# An antibody Fv against a Bacillus JAB domain

A tryptophan sits on a helix of our target, a JAB domain-containing protein from Bacillus. The surrounding site includes further helices, strands and a loop with an acidic stretch. Every structure and binding outcome here comes from computation, with no lab measurement.

Target: MKNIICNTRSEKILKINNIALEKINHHLQIKEIDNEAGGVIVGRELISSGNFVIDDISTPLKRDIRKSHFFNKYLPDHQKFIQQKWTESQGTCSYLGEWHTHPEDKPTPSSLDICSWKNVLKRTVCDEVSLFFIIAGNKEIRIWEGFVHDLTIEQIY

Starting Fv: VH: DVKLVESGGGLVKPGGSLKLSCAASGFTFSLYLMSWVRQTPEKRLEWVAIIGKKGKSKYYSDSVKGRFTISRDNAKNTLYLQMSSLKSEDTAMYYCTRILPRFYPAPYFDYWGQGTSVTVSS VL: DIQMTQSPASLSASVGETVTITCRASGNIDYALAWYQQKQGKSPQLLVYNAENLADGVPSRFSGSGSGTQYSLKINSLQPEDFGSYYCQHAYRLPPTFGGGTKLEIK

The two are predicted to dock like this:
């Protein structure tokens, strides 16, 4: 996968660091029967510009529940990942959203995906105006941005 | 050592106002979400309000929404709670709390101050 | 809102005993549960978060468990300093709510 830089809904920049892209690429659902992968997204909103950087992601962990069309995180384990990244960054890198895979080439969110993303937006307590949701298909990554305050979600990549 | 010290509590009549303060030390204040939690005379714990790191995002329990305002001054390492239109059911010990950095959902409170007492009585 | 029902409301035990306190949520909270200890005359202190993770400095005789709507705090081999009140709290969504508390007293 190539580097990703795109515009946010507020005409700012979202950049995804190579570390995150390499992890996503390693977990793609190449075959229809492969288990879905996913995790959490961590990164930063830059104070001066309002731009976003996705620094890293978690990947499937041993206690997660995985099926070909289903990925359910064991939250305590992914919380440890977030706290590690927050500590390593001295408090600048925090939760920015979630990612998962689809087996099709050009991924389209299901109704369950949209409902899940709205629940994440409703439940999240954070300073960040936006959260990001990534679906990785076999040939494309697509990115949606959700606003925390009005729960609206739009594709940005 | 993390330290949170509340002040500004006291006795006030219904309809009155008070402003609580919380002085924070022992950690980088601006990196943490902060909160107020209260404990009633019956020993029930109730969340009051949360404020984001930059002071922009503010969340209130329904029981205080429209009457209380949470704020912070990161240059002074101080959290505030402006209370207005006070009612007898606002009588409680008010704790300044720090929020554990985490994955959504809503917060855990990893450090608590000693509290400041507010009594709303005729 | 999600309500937390905590039991028992009070519990008497001797030093060296093992006790379990339970907390039930009115809806699924997906491991988003904390336990707090409040000693008499003091403020609450975080013991457990995410249902099973011990906060820094908490002795290993404390353990949390559970899933869905049912959660427990277990205290092995009670020590004199463990007596006091215990509260559960969900962190699944706003508003976070607390259980009614369990007063743990020396027998």
């Amino acid at each position: 996968m190539k580097n990703i830089i795109c515009n946010t809904r507020s005409e700012k920049i979202l950049k995804i660091n190579n570390i995150a892209l390499e992890k996503i690429n390693h977990h793609l659902q190449i075959k229809e029967i492969d288990n879905e992968a996913g995790g959490v997204i961590v990164g930063r909103e830059l104070i001066s510009s309002g731009n976003f950087v996705i620094d890293d992601i978690s990947t499937p962990l041993k206690r997660d529940i995985r099926k070909s069309h289903f990925f359910n995180k064991y939250l305590p384990d992914h919380q440890k990942f977030i706290q590690q990244k927050w500590t390593e960054s001295q408090g600048t890198c925090s939760y920015l959203g979630e990612w998962h895979t689809h087996p099709e080439d050009k991924p389209t969110p299901s109704s369950l995906d949209i409902c899940s993303w709205k629940n994440v937006l409703k439940r999240t307590v954070c300073d960040e105006v936006s959260l990001f949701f990534i679906i990785a298909g076999n040939k494309e990554i697509r990115i949606w941005e959700g606003f925390v305050h009005d729960l609206t979600i739009e594709q940005i990549y | 050592d993390v330290k949170l010290v509340e002040s500004g509590g006291g006795l006030v009549k219904p309809g009155g106002s008070l402003k609580l303060s919380c002085a924070a030390s022992g950690f980088t204040f601006s990196l943490y979400l902060m909160s107020w939690v209260r404990q009633t005379p019956e020993k029930r714990l109730e969340w009051v309000a949360i404020i984001g790191k930059k002071g922009k995002s503010k969340y209130y329990s329904d029981s205080v929404k429209g009457r209380f305002t949470i704020s912070r001054d990161n240059a002074k390492n101080t959290l505030y709670l402006q209370m207005s239109s006070l009612k007898s059911e606002d009588t409680a010990m008010y704790y300044c709390t720090r929020i554990l950095p985490r994955f959504y959902p809503a917060p855990y409170f990893d450090y608590w101050g000693q509290g400041t007492s507010v009594t709303v009585s005729s | 809102d999600i309500q937390m029902t905590q039991s028992p409301a009070s519990l008497s035990a001797s030093v060296g005993e093992t006790v379990t306190i339970t907390c039930r949520a009115s809806g699924n909270i997906d491991y988003a549960l904390a336990w707090y200890q409040q000693k008499q005359g003091k403020s609450p202190q975080l013991l457990v978060y995410n249902a099973e993770n011990l906060a820094d400095g908490v002795p290993s005789r404390f353990s949390g468990s559970g899933s869905g709507t049912q959660y427990s705090l277990k205290i092995n081999s009670l020590q004199p300093e463990d007596f006091g009140s215990y509260y559960c709290q969900h962190a699944y969504r706003l508003p976070p709510t607390f259980g009614g508390g369990t007063k743990l007293e020396i027998k």

Numbering runs sequentially along each chain. Binder residues are marked VH or VL, and unmarked residues are the target's. Each mutant is compared with the template, the best design so far.

## CDR-H3 and the light chain rim

Q: Is VH Ile50→Tyr + VH Arg102→Lys + VH Phe103→Val a gain or a loss for binding?

A: A predicted loss. VH Phe103 nestles among Val40, Leu75, Ile82 and Tyr95, whereas valine reaches only Gln79. VH Tyr50 keeps the Val125 contact, and VH Lys102 meets Gln83 and Trp86. An underfilled hydrophobic pocket is a plausible cause, though the changes are not separated.

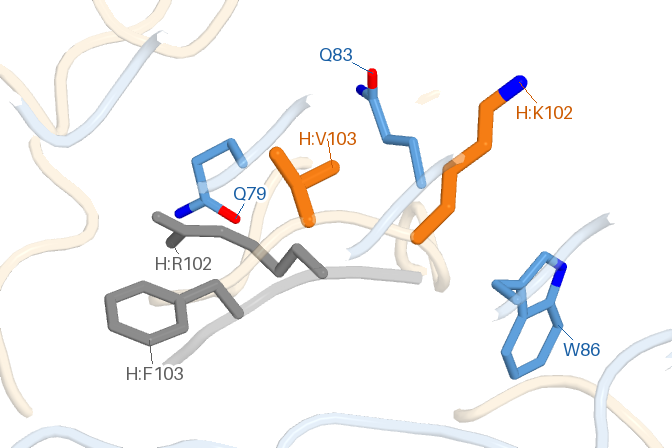
VH Phe103→Val and VH Arg102→Lys near Gln79, Gln83 and Trp86, with old side chains gray, new ones orange and target residues blue. The close-ups each come from a single predicted structure, whose polar contacts are dashed; the discussion ignores those that don't recur across predictions.

Q: What is the expected outcome of VL Tyr31→Phe?

A: Probably unchanged binding. Either ring in CDR-L1 lies against Tyr74 and Pro76, so the hydroxyl appears dispensable.

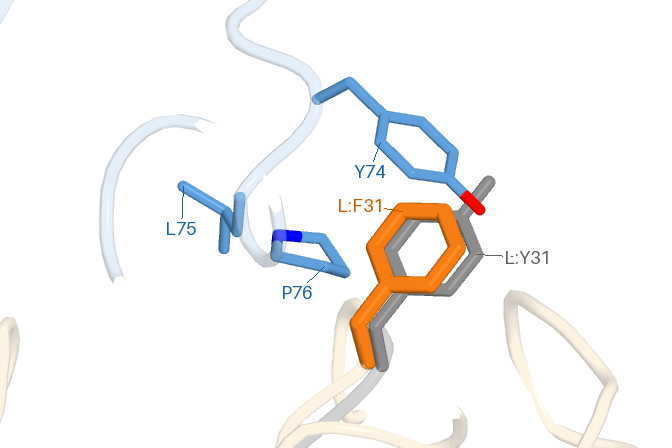
VL Tyr31→Phe beside Tyr74, Leu75 and Pro76.

Q: In which direction does VL Asp30→Ser push binding?

A: Nowhere, in the prediction. Aspartate rests on Leu75 and serine only grazes it, suggesting that this contact contributes little.

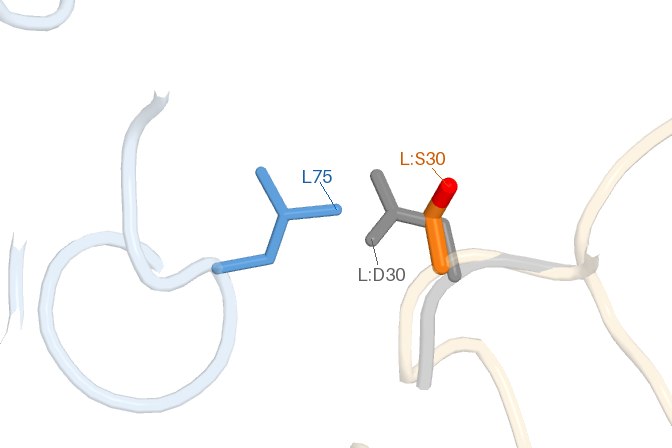
VL Asp30→Ser beside Leu75.

Q: Does VH Leu100→Ile + VH Ala106→Asn move binding up or down?

A: Neither is predicted. Both CDR-H3 positions stay peripheral: VH residue 100 skims Gln83 either way, and VH residue 106 trades faint contact with Arg123 and Val125 for faint contact with Gln79.

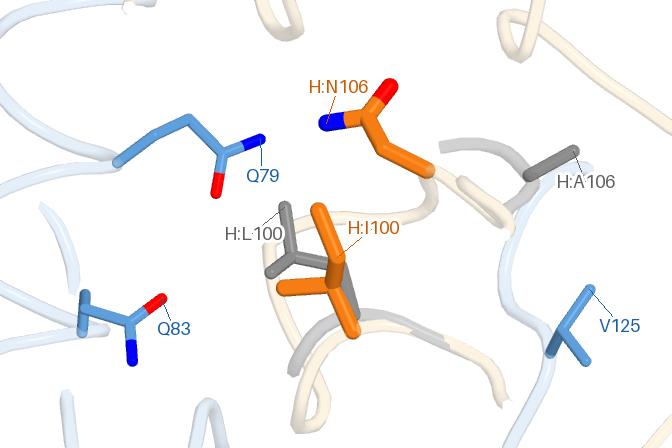
VH Leu100→Ile and VH Ala106→Asn with Gln79, Gln83 and Val125.

## CDR-H2, the acidic loop and the helical face

Q: Is VH Ser57→Ala + VL Asp30→Arg good or bad news?

A: Neither, for predicted binding. VH Ala57 gives up serine's hydrogen bond to the Cys126 backbone and leans on Asp127. VL Arg30 keeps Leu75 and adds a hydrogen bond to Asn72. The starting design remains the template.

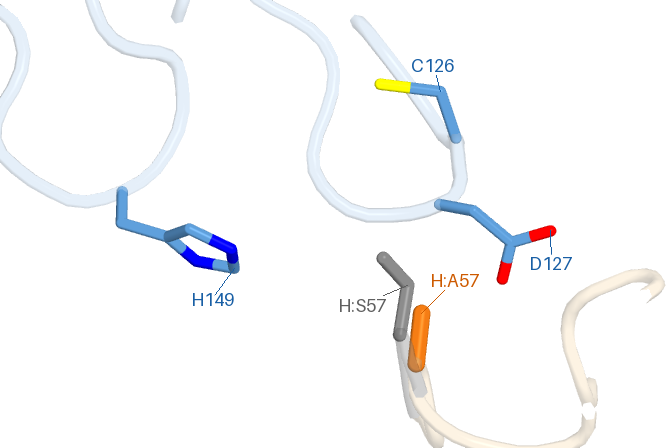
VH Ser57→Ala near Cys126 and Asp127.

Q: What should VH Lys56→Arg + VH Arg102→Ala + VL Glu52→Asp do to binding strength?

A: Probably strengthen it, and this mutant becomes the template. VH Lys56 hardly reaches Asp127, but arginine hydrogen-bonds to it, touches Val129 and forms a salt bridge with Glu45. Its broad, positive guanidinium group suits this acidic patch.

VH Ala102 settles against Ile82 and Trp86, where arginine made only glancing contacts. VL Asp52 loses glutamate's salt bridge to Arg63, but also its closeness to the like-charged Asp77. No single change can claim the credit.

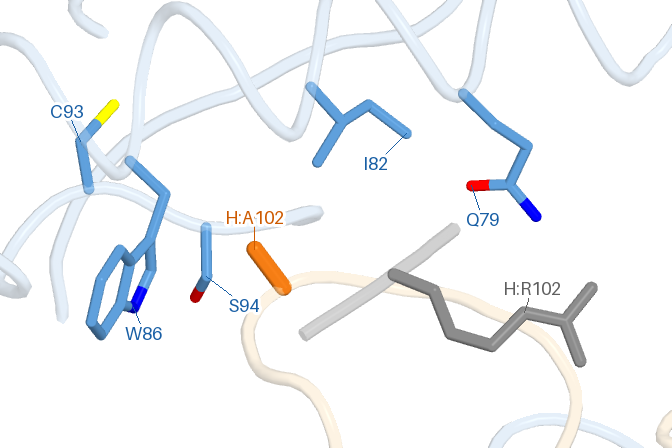
VH Arg102→Ala near Gln79, Ile82 and Trp86.

Q: Is VH Leu31→Met + VL Asp30→Val a gain or a loss?

A: Seemingly a loss in modelled binding. VH Met31 touches Gly91 as leucine does, while VL Val30 loosens the Leu75 contact. Serine loosened it too without penalty, so these local contacts explain little. Farther away, CDR-H2 loses some hold on Asp127.

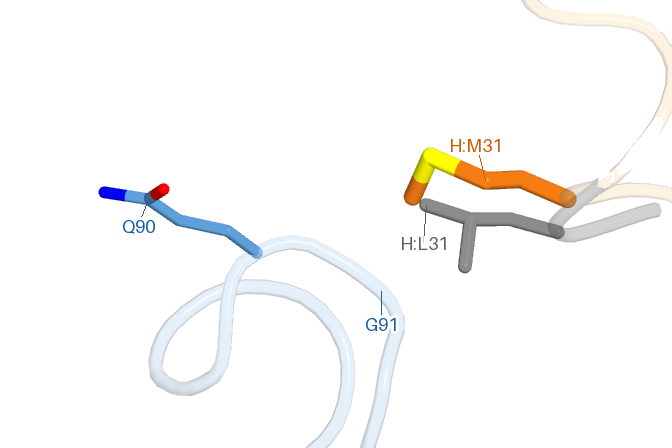
VH Leu31→Met beside Gln90 and Gly91.

Q: What is the expected outcome of VH Ala102→Phe + VH Pro105→Ile + VL Tyr49→Asn?

A: Probably unchanged binding. VH Phe102 lies on Gln79 and Gln83 instead of Ile82 and Trp86. VH Ile105 keeps Arg123 but drops a backbone hydrogen bond with Val125, and VL Asn49 loses a marginal touch on Gln83. The extra CDR-H3 bulk brings no evident benefit.

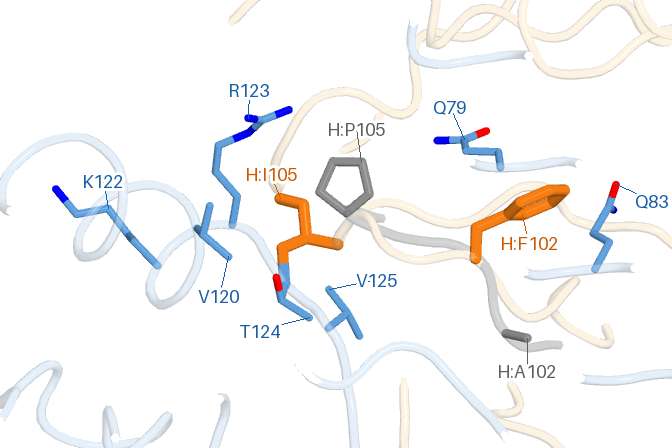
VH Ala102→Phe and VH Pro105→Ile with Gln79, Gln83, Arg123 and Val125.

Q: Which way does VH Arg56→Phe + VH Phe103→Tyr + VH Tyr104→Ser push binding?

A: Downward, in the prediction. VH Phe56 cannot pair with Glu45 and loses its hold on the target. VH Ser104 keeps only Tyr95, surrendering Leu75, Thr124 and hydrogen bonds to Gln79 and Glu98. VH Tyr103 takes over the Glu98 bond and enters the pocket, apparently without making up the difference.

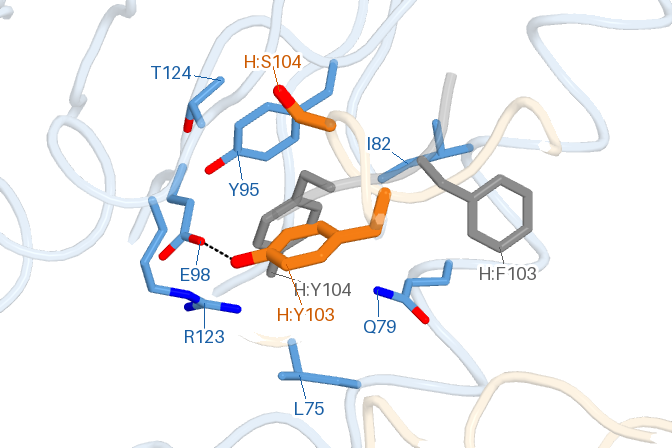
VH Phe103→Tyr and VH Tyr104→Ser among Leu75, Gln79, Ile82, Tyr95 and Glu98.

Q: Does VH Ala102→Gly move binding up or down?

A: No shift is predicted. Without the methyl group, contact with Ile82 and Trp86 becomes faint, so that packing seems optional.

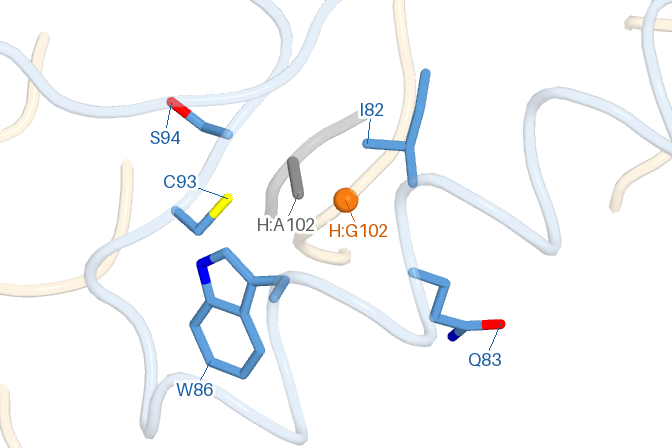
VH Ala102→Gly near Ile82, Gln83 and Trp86.

Q: Is VH Lys53→Arg + VL Tyr92→Phe good or bad news?

A: Neither, for computed binding. VH Arg53 adds salt bridges to Asp127 and Glu128, but VH Arg56 and VH Ser57 each lose a contact with Asp127, perhaps offsetting them. VL Phe92 rests on Arg123 as tyrosine does.

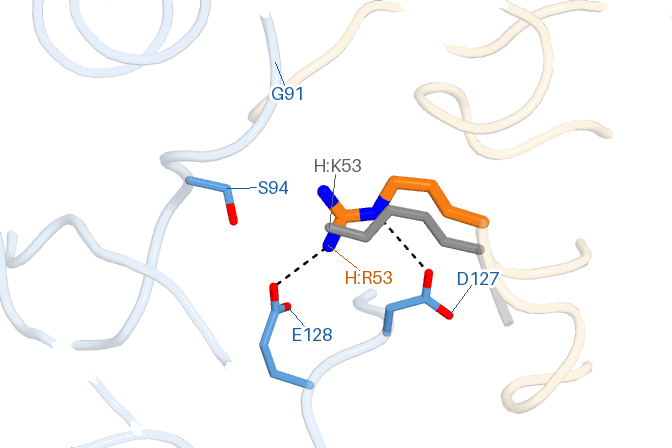
VH Lys53→Arg near Asp127 and Glu128.

Q: What should VH Tyr59→Gly + VH Pro105→Ile + VL Tyr92→Glu do to binding strength?

A: Probably weaken it greatly. VH Gly59 abandons tyrosine's packing on Val125 and its hydrogen bond to the Cys126 backbone. VH Ile105 again drops the Val125 backbone bond, and VH Arg56 loses Glu45, though VL Glu92 gains a salt bridge to Arg123. Since VH Ile105 was tolerated earlier, the missing VH Tyr59 ring is a reasonable but unproven suspect.

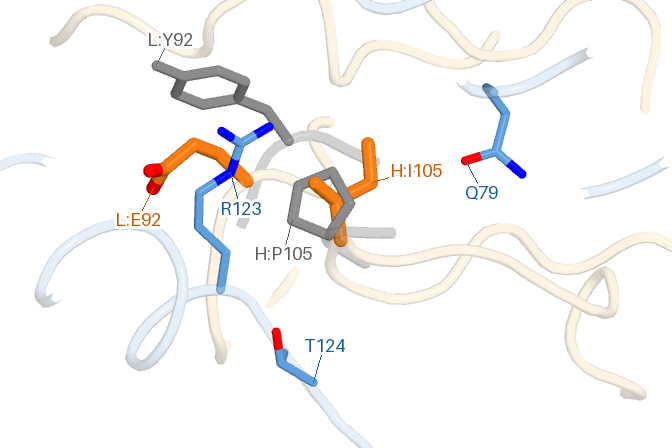
VH Pro105→Ile and VL Tyr92→Glu with Gln79, Arg123 and Thr124.

Q: Is VH Ser57→Gly a gain or a loss?

A: A predicted wash, so the template stays. The hydroxyl's bond to Cys126 goes, while the backbone bond to Asp127 survives. As with alanine, the serine side chain looks expendable.

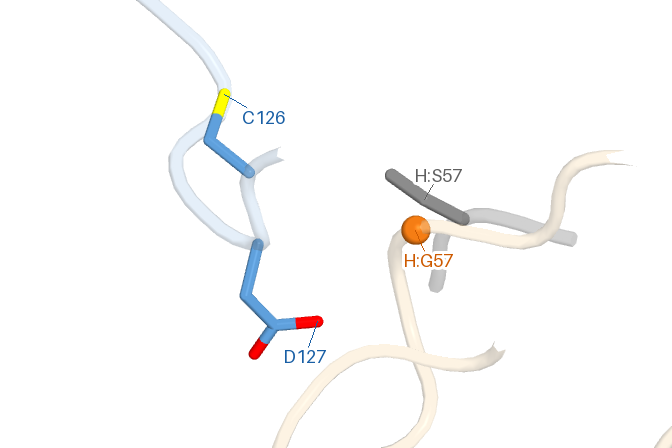
VH Ser57→Gly beside Cys126 and Asp127.

## The Tyr95 pocket and its borders

Q: What is the expected outcome of VH Phe103→Ile + VH Pro107→Ala?

A: Probably improved binding, and both changes enter the template. VH Phe103 has by now shifted out onto Gln79 and Gln83. Isoleucine fits among Leu75, His78, Ile82 and Tyr95, with a backbone hydrogen bond to Gln79. VH Ala107 loses proline's slight touch on Val125. Pocket fit is a likely explanation, since isoleucine reaches farther than valine, but VH Ala107 may also reshape the loop.

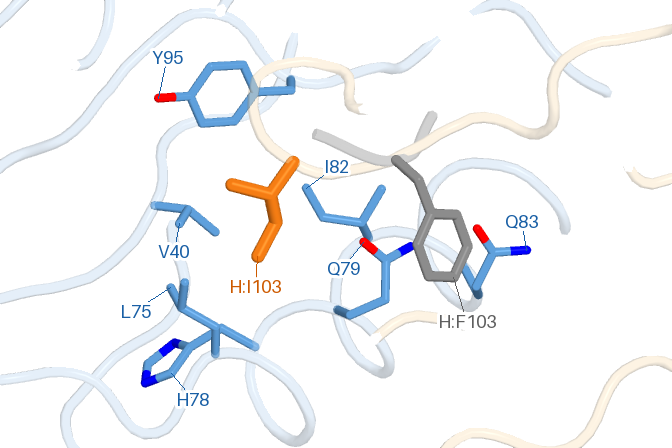
VH Phe103→Ile among Leu75, His78, Gln79, Ile82 and Tyr95.

Q: In which direction does VH Gly52→Leu push binding?

A: Downward, in the prediction. Glycine only brushes Asp127, while leucine presses on Val125, Cys126 and Asp127. Meanwhile VH Ile50 loses Val125, and hydrogen bonds from VH Ser57 to Asp127 and VH Pro105 to Val125 disappear. The added bulk seems to crowd out better interactions.

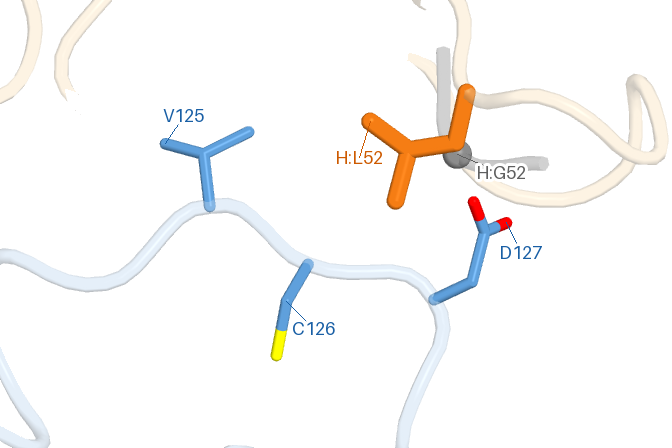
VH Gly52→Leu against Val125, Cys126 and Asp127.

Q: Does VH Pro105→Gly move binding up or down?

A: Up, in the prediction, making this the template. Proline packs on Val125 and Cys126, whereas glycine hardly touches the target. The backbone bond with Val125 passes to VH Tyr104, which also bonds to Glu98 while giving up bonds to Arg123 and Thr124. Glycine's flexibility may let that tyrosine seat better, something isoleucine would not offer.

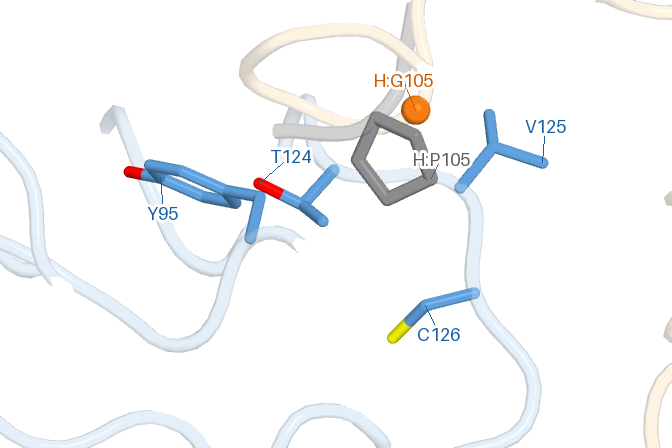
VH Pro105→Gly near Tyr95, Thr124, Val125 and Cys126.

Q: Is VL Asn50→Arg + VL Asn53→Lys good or bad news?

A: Very bad news for predicted binding, so the template stands. In CDR-L2, VL Asn50 rests on Pro76 and Gln79, while VL Asn53 bonds to the Pro76 backbone and touches Lys80. VL Arg50 finds hydrogen bonds to Pro76 and Gln83, but VL Lys53 disengages, and VH Pro101 and VH Ile103 lose their backbone bonds to Gln79. Long, positive side chains near Lys80 may unsettle both loops.

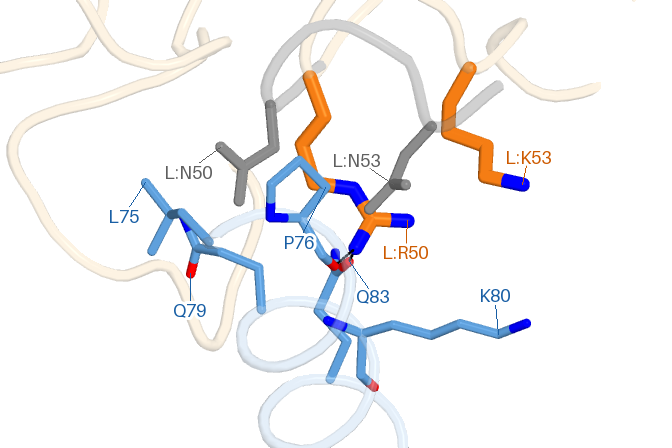
VL Asn50→Arg and VL Asn53→Lys near Pro76, Gln79, Lys80 and Gln83.

## The whole interface

The best design carries VH Lys56→Arg + VH Arg102→Ala + VH Phe103→Ile + VH Pro105→Gly + VH Pro107→Ala + VL Glu52→Asp. It is predicted to bind far better than the start, with a confidently modelled interface in which VL Asp52 recovers the Arg63 salt bridge.

Final Fv: VH: DVKLVESGGGLVKPGGSLKLSCAASGFTFSLYLMSWVRQTPEKRLEWVAIIGKKGRSKYYSDSVKGRFTISRDNAKNTLYLQMSSLKSEDTAMYYCTRILPAIYGAAYFDYWGQGTSVTVSS VL: DIQMTQSPASLSASVGETVTITCRASGNIDYALAWYQQKQGKSPQLLVYNADNLADGVPSRFSGSGSGTQYSLKINSLQPEDFGSYYCQHAYRLPPTFGGGTKLEIK

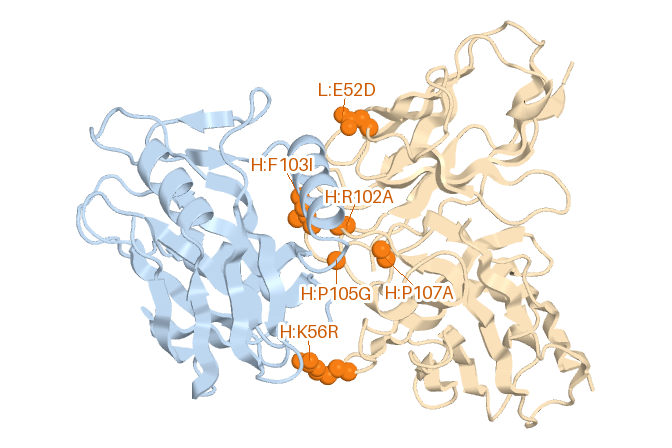
The final complex, with the target pale blue, the binder pale orange and side chains that differ from the start as orange spheres.

At the pocket, the predictions favor a medium-sized hydrophobic side chain, VH Ile103, against Ile82 and Tyr95. Beside it, VH Tyr104 supplies a ring for Val120 and Arg123 and a hydrogen bond to Glu98, with flexible VH Gly105 next door. VH Tyr32 and VH Pro101 cover Trp86.

Along the acidic loop, they favor positive VH Arg56 for Glu45 and Asp127, aromatic VH Tyr59 for Val125 and Cys126, and tiny VH Gly52 to leave room for hydrogen bonds. Around Pro76, they favor a ring at VL 31 and short, neutral amides at VL 50 and VL 53. VH 57 and VH 102 appear more forgiving.

The predictions argue against bulk at VH 52 and paired positive charges in CDR-L2. On evidence from combined changes only, they also discourage shrinking VH 59 or VH 104, or going as small as valine at VH 103.